A glutamate on one of the target's loops is the landmark of this site. In the starting model, a nanobody's CDR2 gathers around it, while CDR1, CDR3 and part of the framework meet the neighbouring loops and helices. The target is a putative transcriptional regulator from Actinomycetes, possibly just one domain of it.

Target sequence: MAPAGDEQPSDHRVVCHLDQLLAERQMTLTELARRVGVTVVNLSVLKNDRARAVRFSTLTAICDVLECQPGDVFSVRPTDSPGPPDPSRDAAG

Starting nanobody: DVQLVESGGGLVQPGGSLRLSCAASESVSEHSPSAWYRQGPGEQRELVAVITSKGRTNYADSVKGRFTISRDNAKNMVYLLMSNLRPEDTAVYYCNRRVGQPWGQGTQVTVSS

Structure prediction before any mutation:
């Protein structure tokens, strides 16, 4: 069964860390979207690990606003284990 | 993955000071942010302080004016200077040098008479 309707199952293990980065800066997703120049919906899809792609121009703008590097925005889950928990996501909630 | 070692915790009286240190097992990019979190008994882990790649800092309201985060890129170290400590600052303190990294063991800070 494809997630989100007819989409094929994702093969990627990329995890987005925008929740933690935003919480650390006391910044909302809405404010990030405004400063980056994209819709809140586009960022929400990225933040919730549902995006299949991100433009490098968008990634650059995100990193400029959040003062970080692409490797701070994304990581890759190891294979053959349960996805690593991110305690900061739970703590921020 | 980078392994983090927090140190500098201990037992201190209210009003006292401590400086926590965070060492990494390998070089961490000076362009990445660093943060301190803490977890008190029965509580969720909460942000204490962050320093961005450009040196901008942000603090939890409960510690503003009392705690200072700093970074020494030459030594690959991040610090948390804690002043005027209160019993509610009692917690295990964790360093995060790269978002998404596993948490280390932390360092216990206990503020008690």
């Amino acid at each position: 069964m494809a997630p989100a309707g007819d989409e094929q199952p994702s093969d990627h293990r990329v995890v987005c860390h925008l929740d933690q980065l935003l919480a650390e800066r006391q910044m909302t997703l809405t404010e990030l979207a405004r400063r980056v120049g994209v819709t809140v919906v586009n960022l929400s899809v990225l933040k919730n690990d549902r995006a299949r792609a991100v433009r490098f121009s968008t990634l650059t703008a995100i990193c400029d606003v959040l003062e970080c590097q692409p490797g701070d925005v994304f990581s890759v889950r190891p294979t053959d284990s349960p996805g690593p928990p991110d305690p900061s996501r739970d703590a921020a909630g | 993955d980078v392994q983090l070692v927090e140190s500098g915790g201990g037992l201190v009286q209210p009003g006292g000071s401590l400086r926590l240190s965070c060492a990494a097992s390998e070089s961490v990019s000076e362009h990445s942010p660093s943060a301190w979190y803490r977890q008190g008994p029965g509580e969720q882990r909460e942000l204490v302080a962050v320093i961005t790649s450009k040196g901008r800092t942000n603090y939890a309201d409960s510690v503003k004016g009392r705690f200072t985060i700093s970074r020494d890129n030459a030594k690959n170290m991040v610090y948390l200077l804690m002043s005027n400590l209160r019993p509610e600052d009692t917690a295990v303190y964790y360093c995060n040098r790269r978002v998404g990294q596993p948490w280390g063991q932390g360092t216990q800070v206990t503020v008690s008479s």

Every structure and effect we will see is a computer prediction, and none has been checked by experiment. Numbering runs sequentially along each chain, without an antibody scheme. Swaps are always in the binder, and each candidate is built on and compared with the baseline, our best design so far.

## Y59F

We begin in CDR2, where Y59 only grazes target Q26. Removing its hydroxyl is predicted to be tolerated. Phenylalanine makes the same glancing contact, so the hydroxyl seems to add little. The baseline stays.

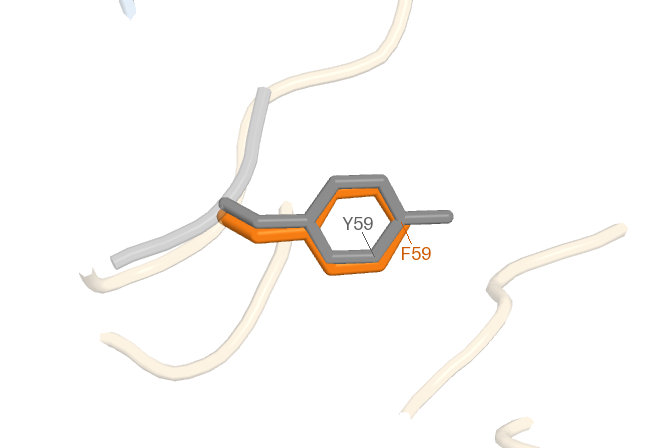
The Y59F swap, with no target residue near enough to draw; close-ups show old side chains in gray, new ones in orange and target residues in blue. The close-ups each come from a single predicted structure, whose polar contacts are dashed; the text counts only contacts that most of the models share.

## G100S

G100, in CDR3, brushes target H17 and Q20. With serine, the modelled interaction is about the same. The new residue lightly touches target H17 and S75, apparently too little to matter, and we keep glycine.

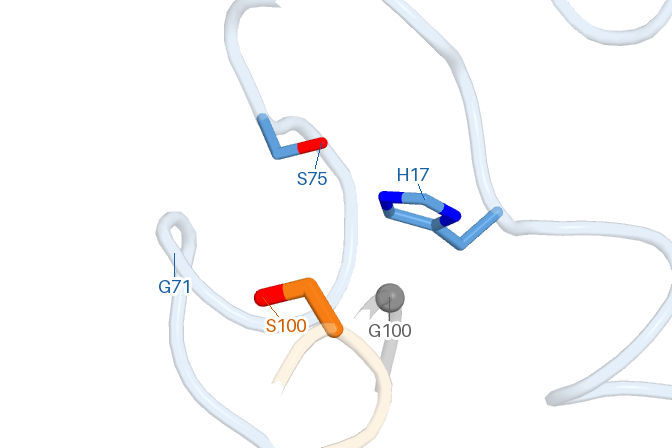
G100S beside target H17, G71 and S75.

## R56N

Now to that landmark glutamate, target E67. R56 in CDR2 packs against it and forms a salt bridge, though it also lies near the like charge of target R35. Asparagine weakens the modelled interaction. No reliable pose emerges, but a short, neutral side chain presumably cannot replace the bridge.

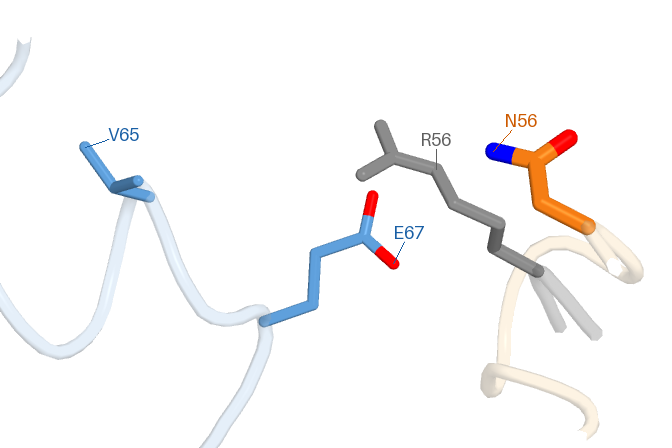
R56N with target V65 and E67.

## P33I

In CDR1, P33 rests against target C68 and D72. Isoleucine is predicted to be severely damaging, and the binder's placement becomes uncertain. Perhaps a side chain that branches so close to the backbone fits badly here.

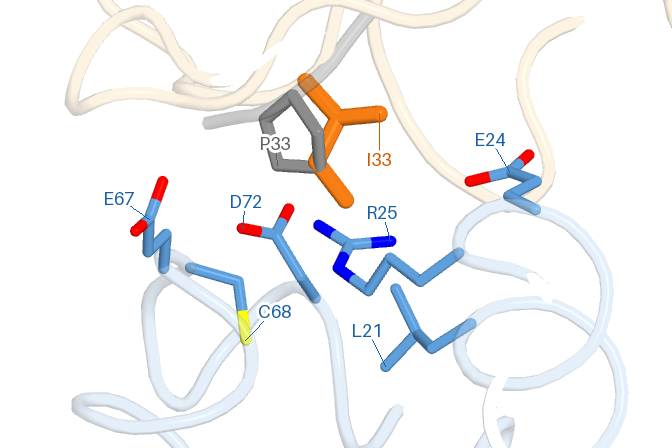
P33I among target L21, E24, R25, E67, C68 and D72.

## S32Y

Next door, S32 hydrogen-bonds to target D72. Tyrosine leaves the modelled interaction essentially unchanged. The hydrogen bond goes, but the ring lies against target Q69, G71 and D72, while binder V99 gains packing and a backbone hydrogen bond with D72. These gains may offset the loss. Serine stays.

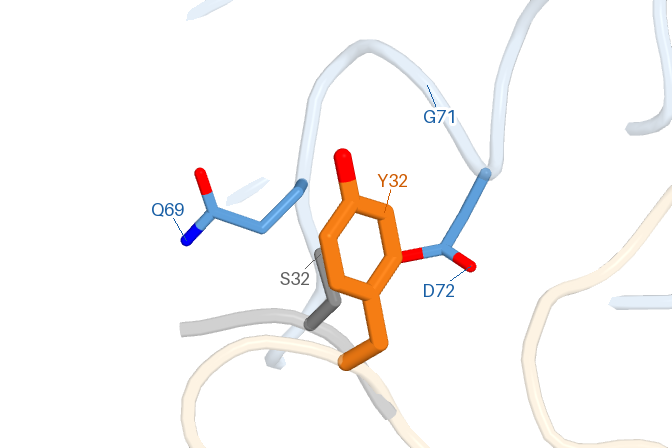
S32Y alongside target Q69, G71 and D72.

## A35Y

A35, also in CDR1, just reaches target E24. The modelled interaction gets weaker with tyrosine, and we have no dependable pose. Binder Y37, L47 and V50 already surround that glutamate, so there may be no room for another ring.

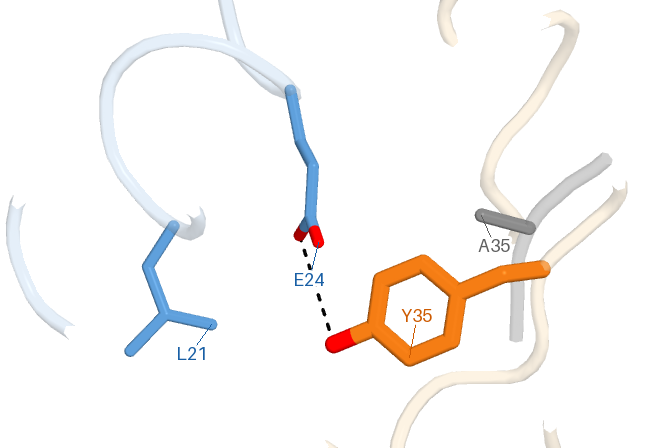
A35Y near target L21 and E24.

## S32G

Back to S32 and its hydrogen bond with target D72, this time swapping in glycine. The change is predicted to be damaging. Without a trustworthy pose we can only infer why: glycine removes the hydroxyl, offers no packing in return and may loosen the loop.

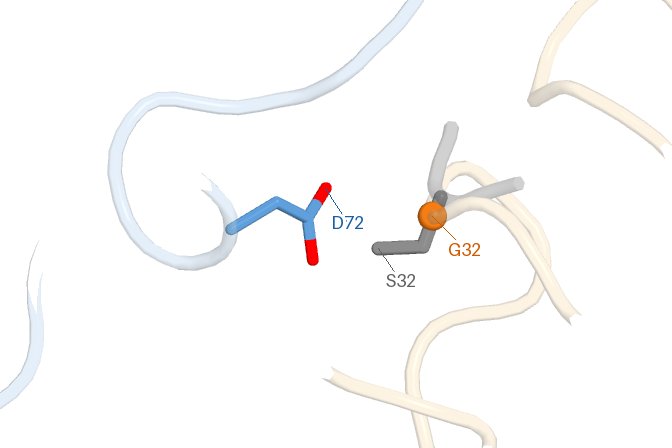
S32G opposite target D72.

## T52F

T52 in CDR2 both hydrogen-bonds to and packs against target E67. Put phenylalanine there, and the modelled interaction gets much weaker, with no settled pose. The ring lacks a hydroxyl and probably crowds the place where binder S53 pairs with the target's backbone.

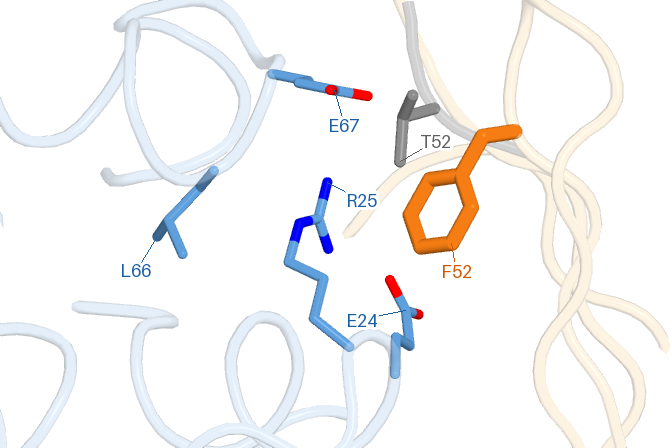
T52F with target E24, R25, L66 and E67.

## V99E

In CDR3, V99 nestles against target H17, Q20 and L21. Glutamate is predicted to be highly damaging. The model cannot place this candidate with confidence, but a negative charge likely suits neither the greasy L21 nor the nearby acidic D72 on the target.

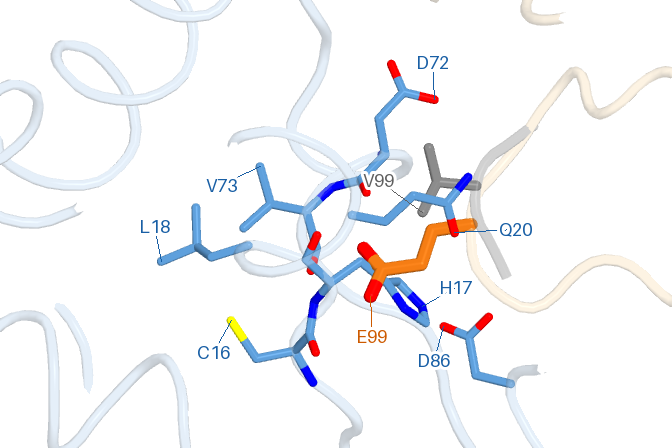
V99E laid onto the earlier design's pose, with target residues including H17, L18, Q20 and D72.

## S32L

What about leucine in place of S32, the hydrogen-bond partner of target D72? The modelled interaction weakens, and no clear pose results. Leucine gives up the hydrogen bond and perhaps cannot supply the broad, flat contact that seemed to compensate with tyrosine.

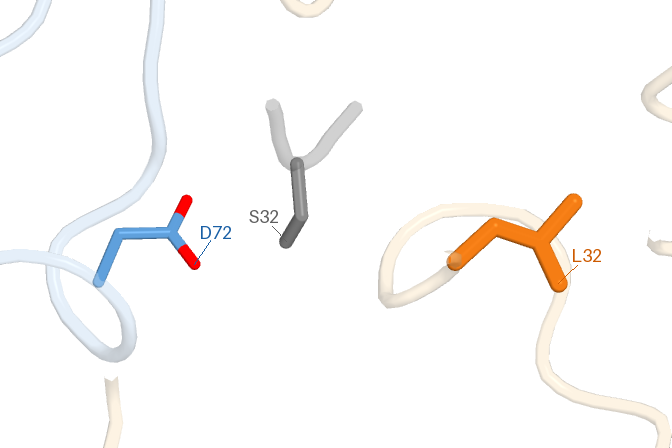
S32L laid onto the earlier design's pose, next to target D72.

## N58L/V99P

Here two swaps arrive together. N58 in CDR2 hydrogen-bonds to the backbone of target E24 and leans on Q26, while V99 contacts target H17, Q20 and L21. The pair is predicted to be advantageous and becomes our baseline.

L58 now packs against target R25, whose long side chain offers a nonpolar stretch. P99 keeps valine's partners and adds target D72. Meanwhile, the hydrogen bond to target Q20 passes from binder Y37 to N96. Better packing or a stiffer CDR3 could explain the gain, but neither swap is tried alone, so we cannot divide the credit.

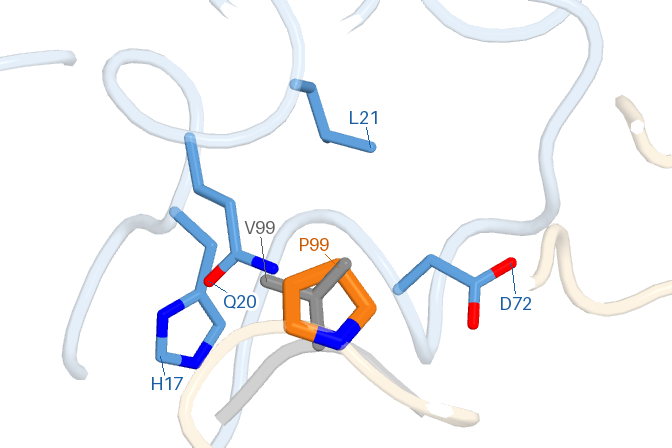
The V99P half of the pair, with target H17, Q20, L21 and D72.

## N96V

N96 in CDR3 now hydrogen-bonds to target Q20. Swapping it for valine makes the modelled interaction far weaker and leaves the pose unresolved. Valine's side chain cannot hydrogen-bond, which suggests that the glutamine needs a polar partner here.

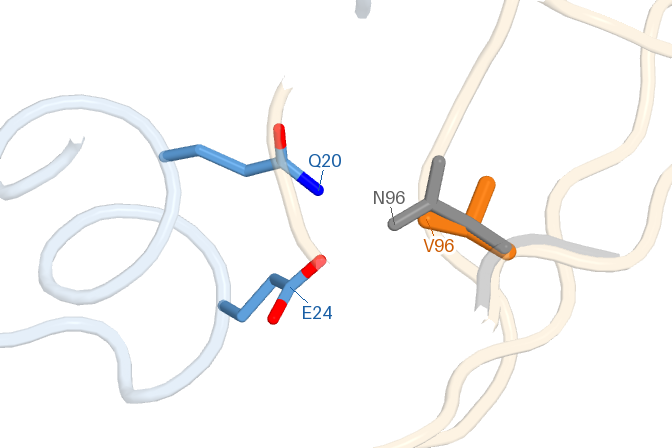
N96V laid onto the earlier design's pose, near target Q20 and E24.

## R56Q

In this baseline, R56 still packs on target E67 and forms its salt bridge. Glutamine is predicted to be very damaging, and yields no convincing pose. It is longer than asparagine but equally uncharged, so the lost bridge is again the likely cause.

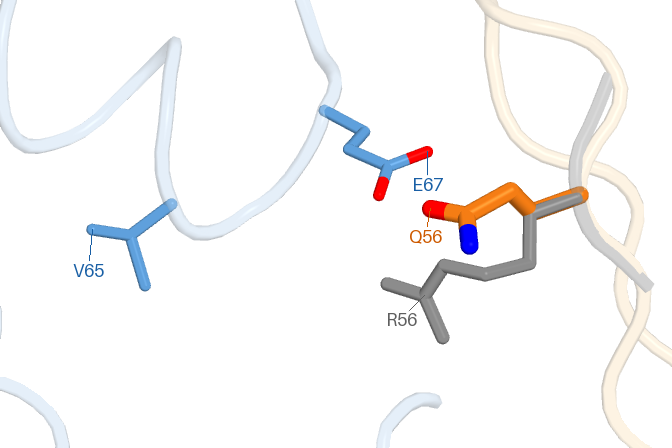
R56Q laid onto the earlier design's pose, with target V65 and E67.

## E30S

E30 in CDR1 has no lasting contact with the target. With serine the modelled interaction gets stronger, and we carry the swap forward. Serine makes no stable contact either, so the contacts do not explain this. One possibility is that shedding a negative charge helps near an acidic site.

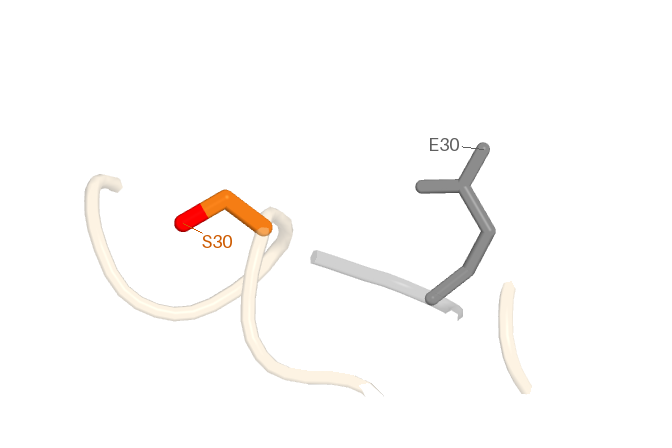
E30S, with the old binder laid onto the new pose and no target residue close enough to draw.

## R56K

Lysine keeps the positive charge of R56, the salt-bridge partner of target E67. The swap is predicted to be damaging. K56 only skims the glutamate, and the bridge is gone. Charge alone appears insufficient; arginine's reach and broad guanidinium group probably matter too.

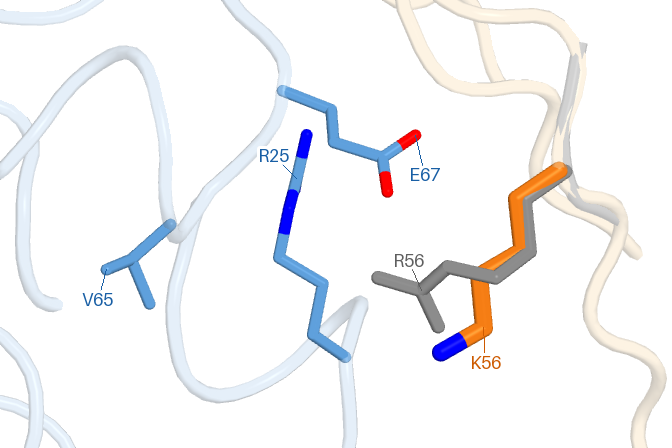
R56K with target R25, V65 and E67.

## P33R

We return to P33, packed against target C68 and D72, and introduce arginine. This is predicted to be advantageous, and the baseline takes it up. R33 forms a salt bridge with target E24 and a backbone hydrogen bond to D72, while binder S53 gains packing on C68. Unlike isoleucine, tried on an earlier baseline, arginine is slender near the backbone and can carry a charge to E24, which may explain the difference.

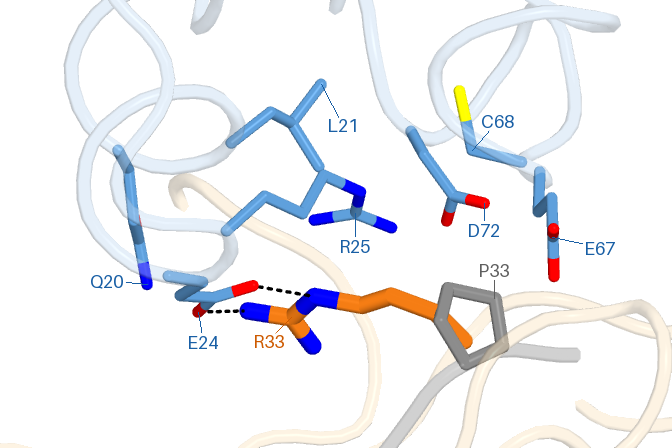
P33R amid target Q20, L21, E24, R25, E67, C68 and D72.

## What this target wants

Our best design carries E30S/P33R/N58L/V99P. Its predicted interaction is far stronger than the starting nanobody's, although the modelled interface is only moderately certain.

Final nanobody: DVQLVESGGGLVQPGGSLRLSCAASESVSSHSRSAWYRQGPGEQRELVAVITSKGRTLYADSVKGRFTISRDNAKNMVYLLMSNLRPEDTAVYYCNRRPGQPWGQGTQVTVSS

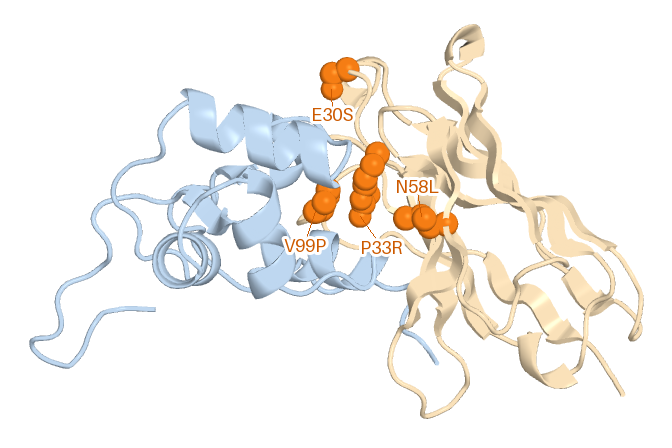
The whole final complex, with the target in pale blue, the binder in pale orange and side chains that differ from the start as orange spheres.

The predictions favor meeting the target's glutamates with arginines: binder R56 for E67 and R33 for E24. Around E67, they favor the small hydroxyl of T52, backed by the backbone pairing of S53. Around E24, binder Y37, L47 and V50 provide packing, with A35 kept small.

They also favor hydrogen-bond partners for the target's polar groups: S32 for D72, where tyrosine is tolerated too, and N96 for Q20, which Y37 also reaches in the final model. Nonpolar L58 and P99, supported only as a pair, cover target R25 and the H17 and L21 patch. Away from the contacts, serine is preferred to glutamate at binder position 30.

What the models discourage in the binder is aromatic bulk at 35 or 52, isoleucine at 33, glycine or leucine at 32, valine at 96, a negative charge at 99, and replacing R56, even with lysine.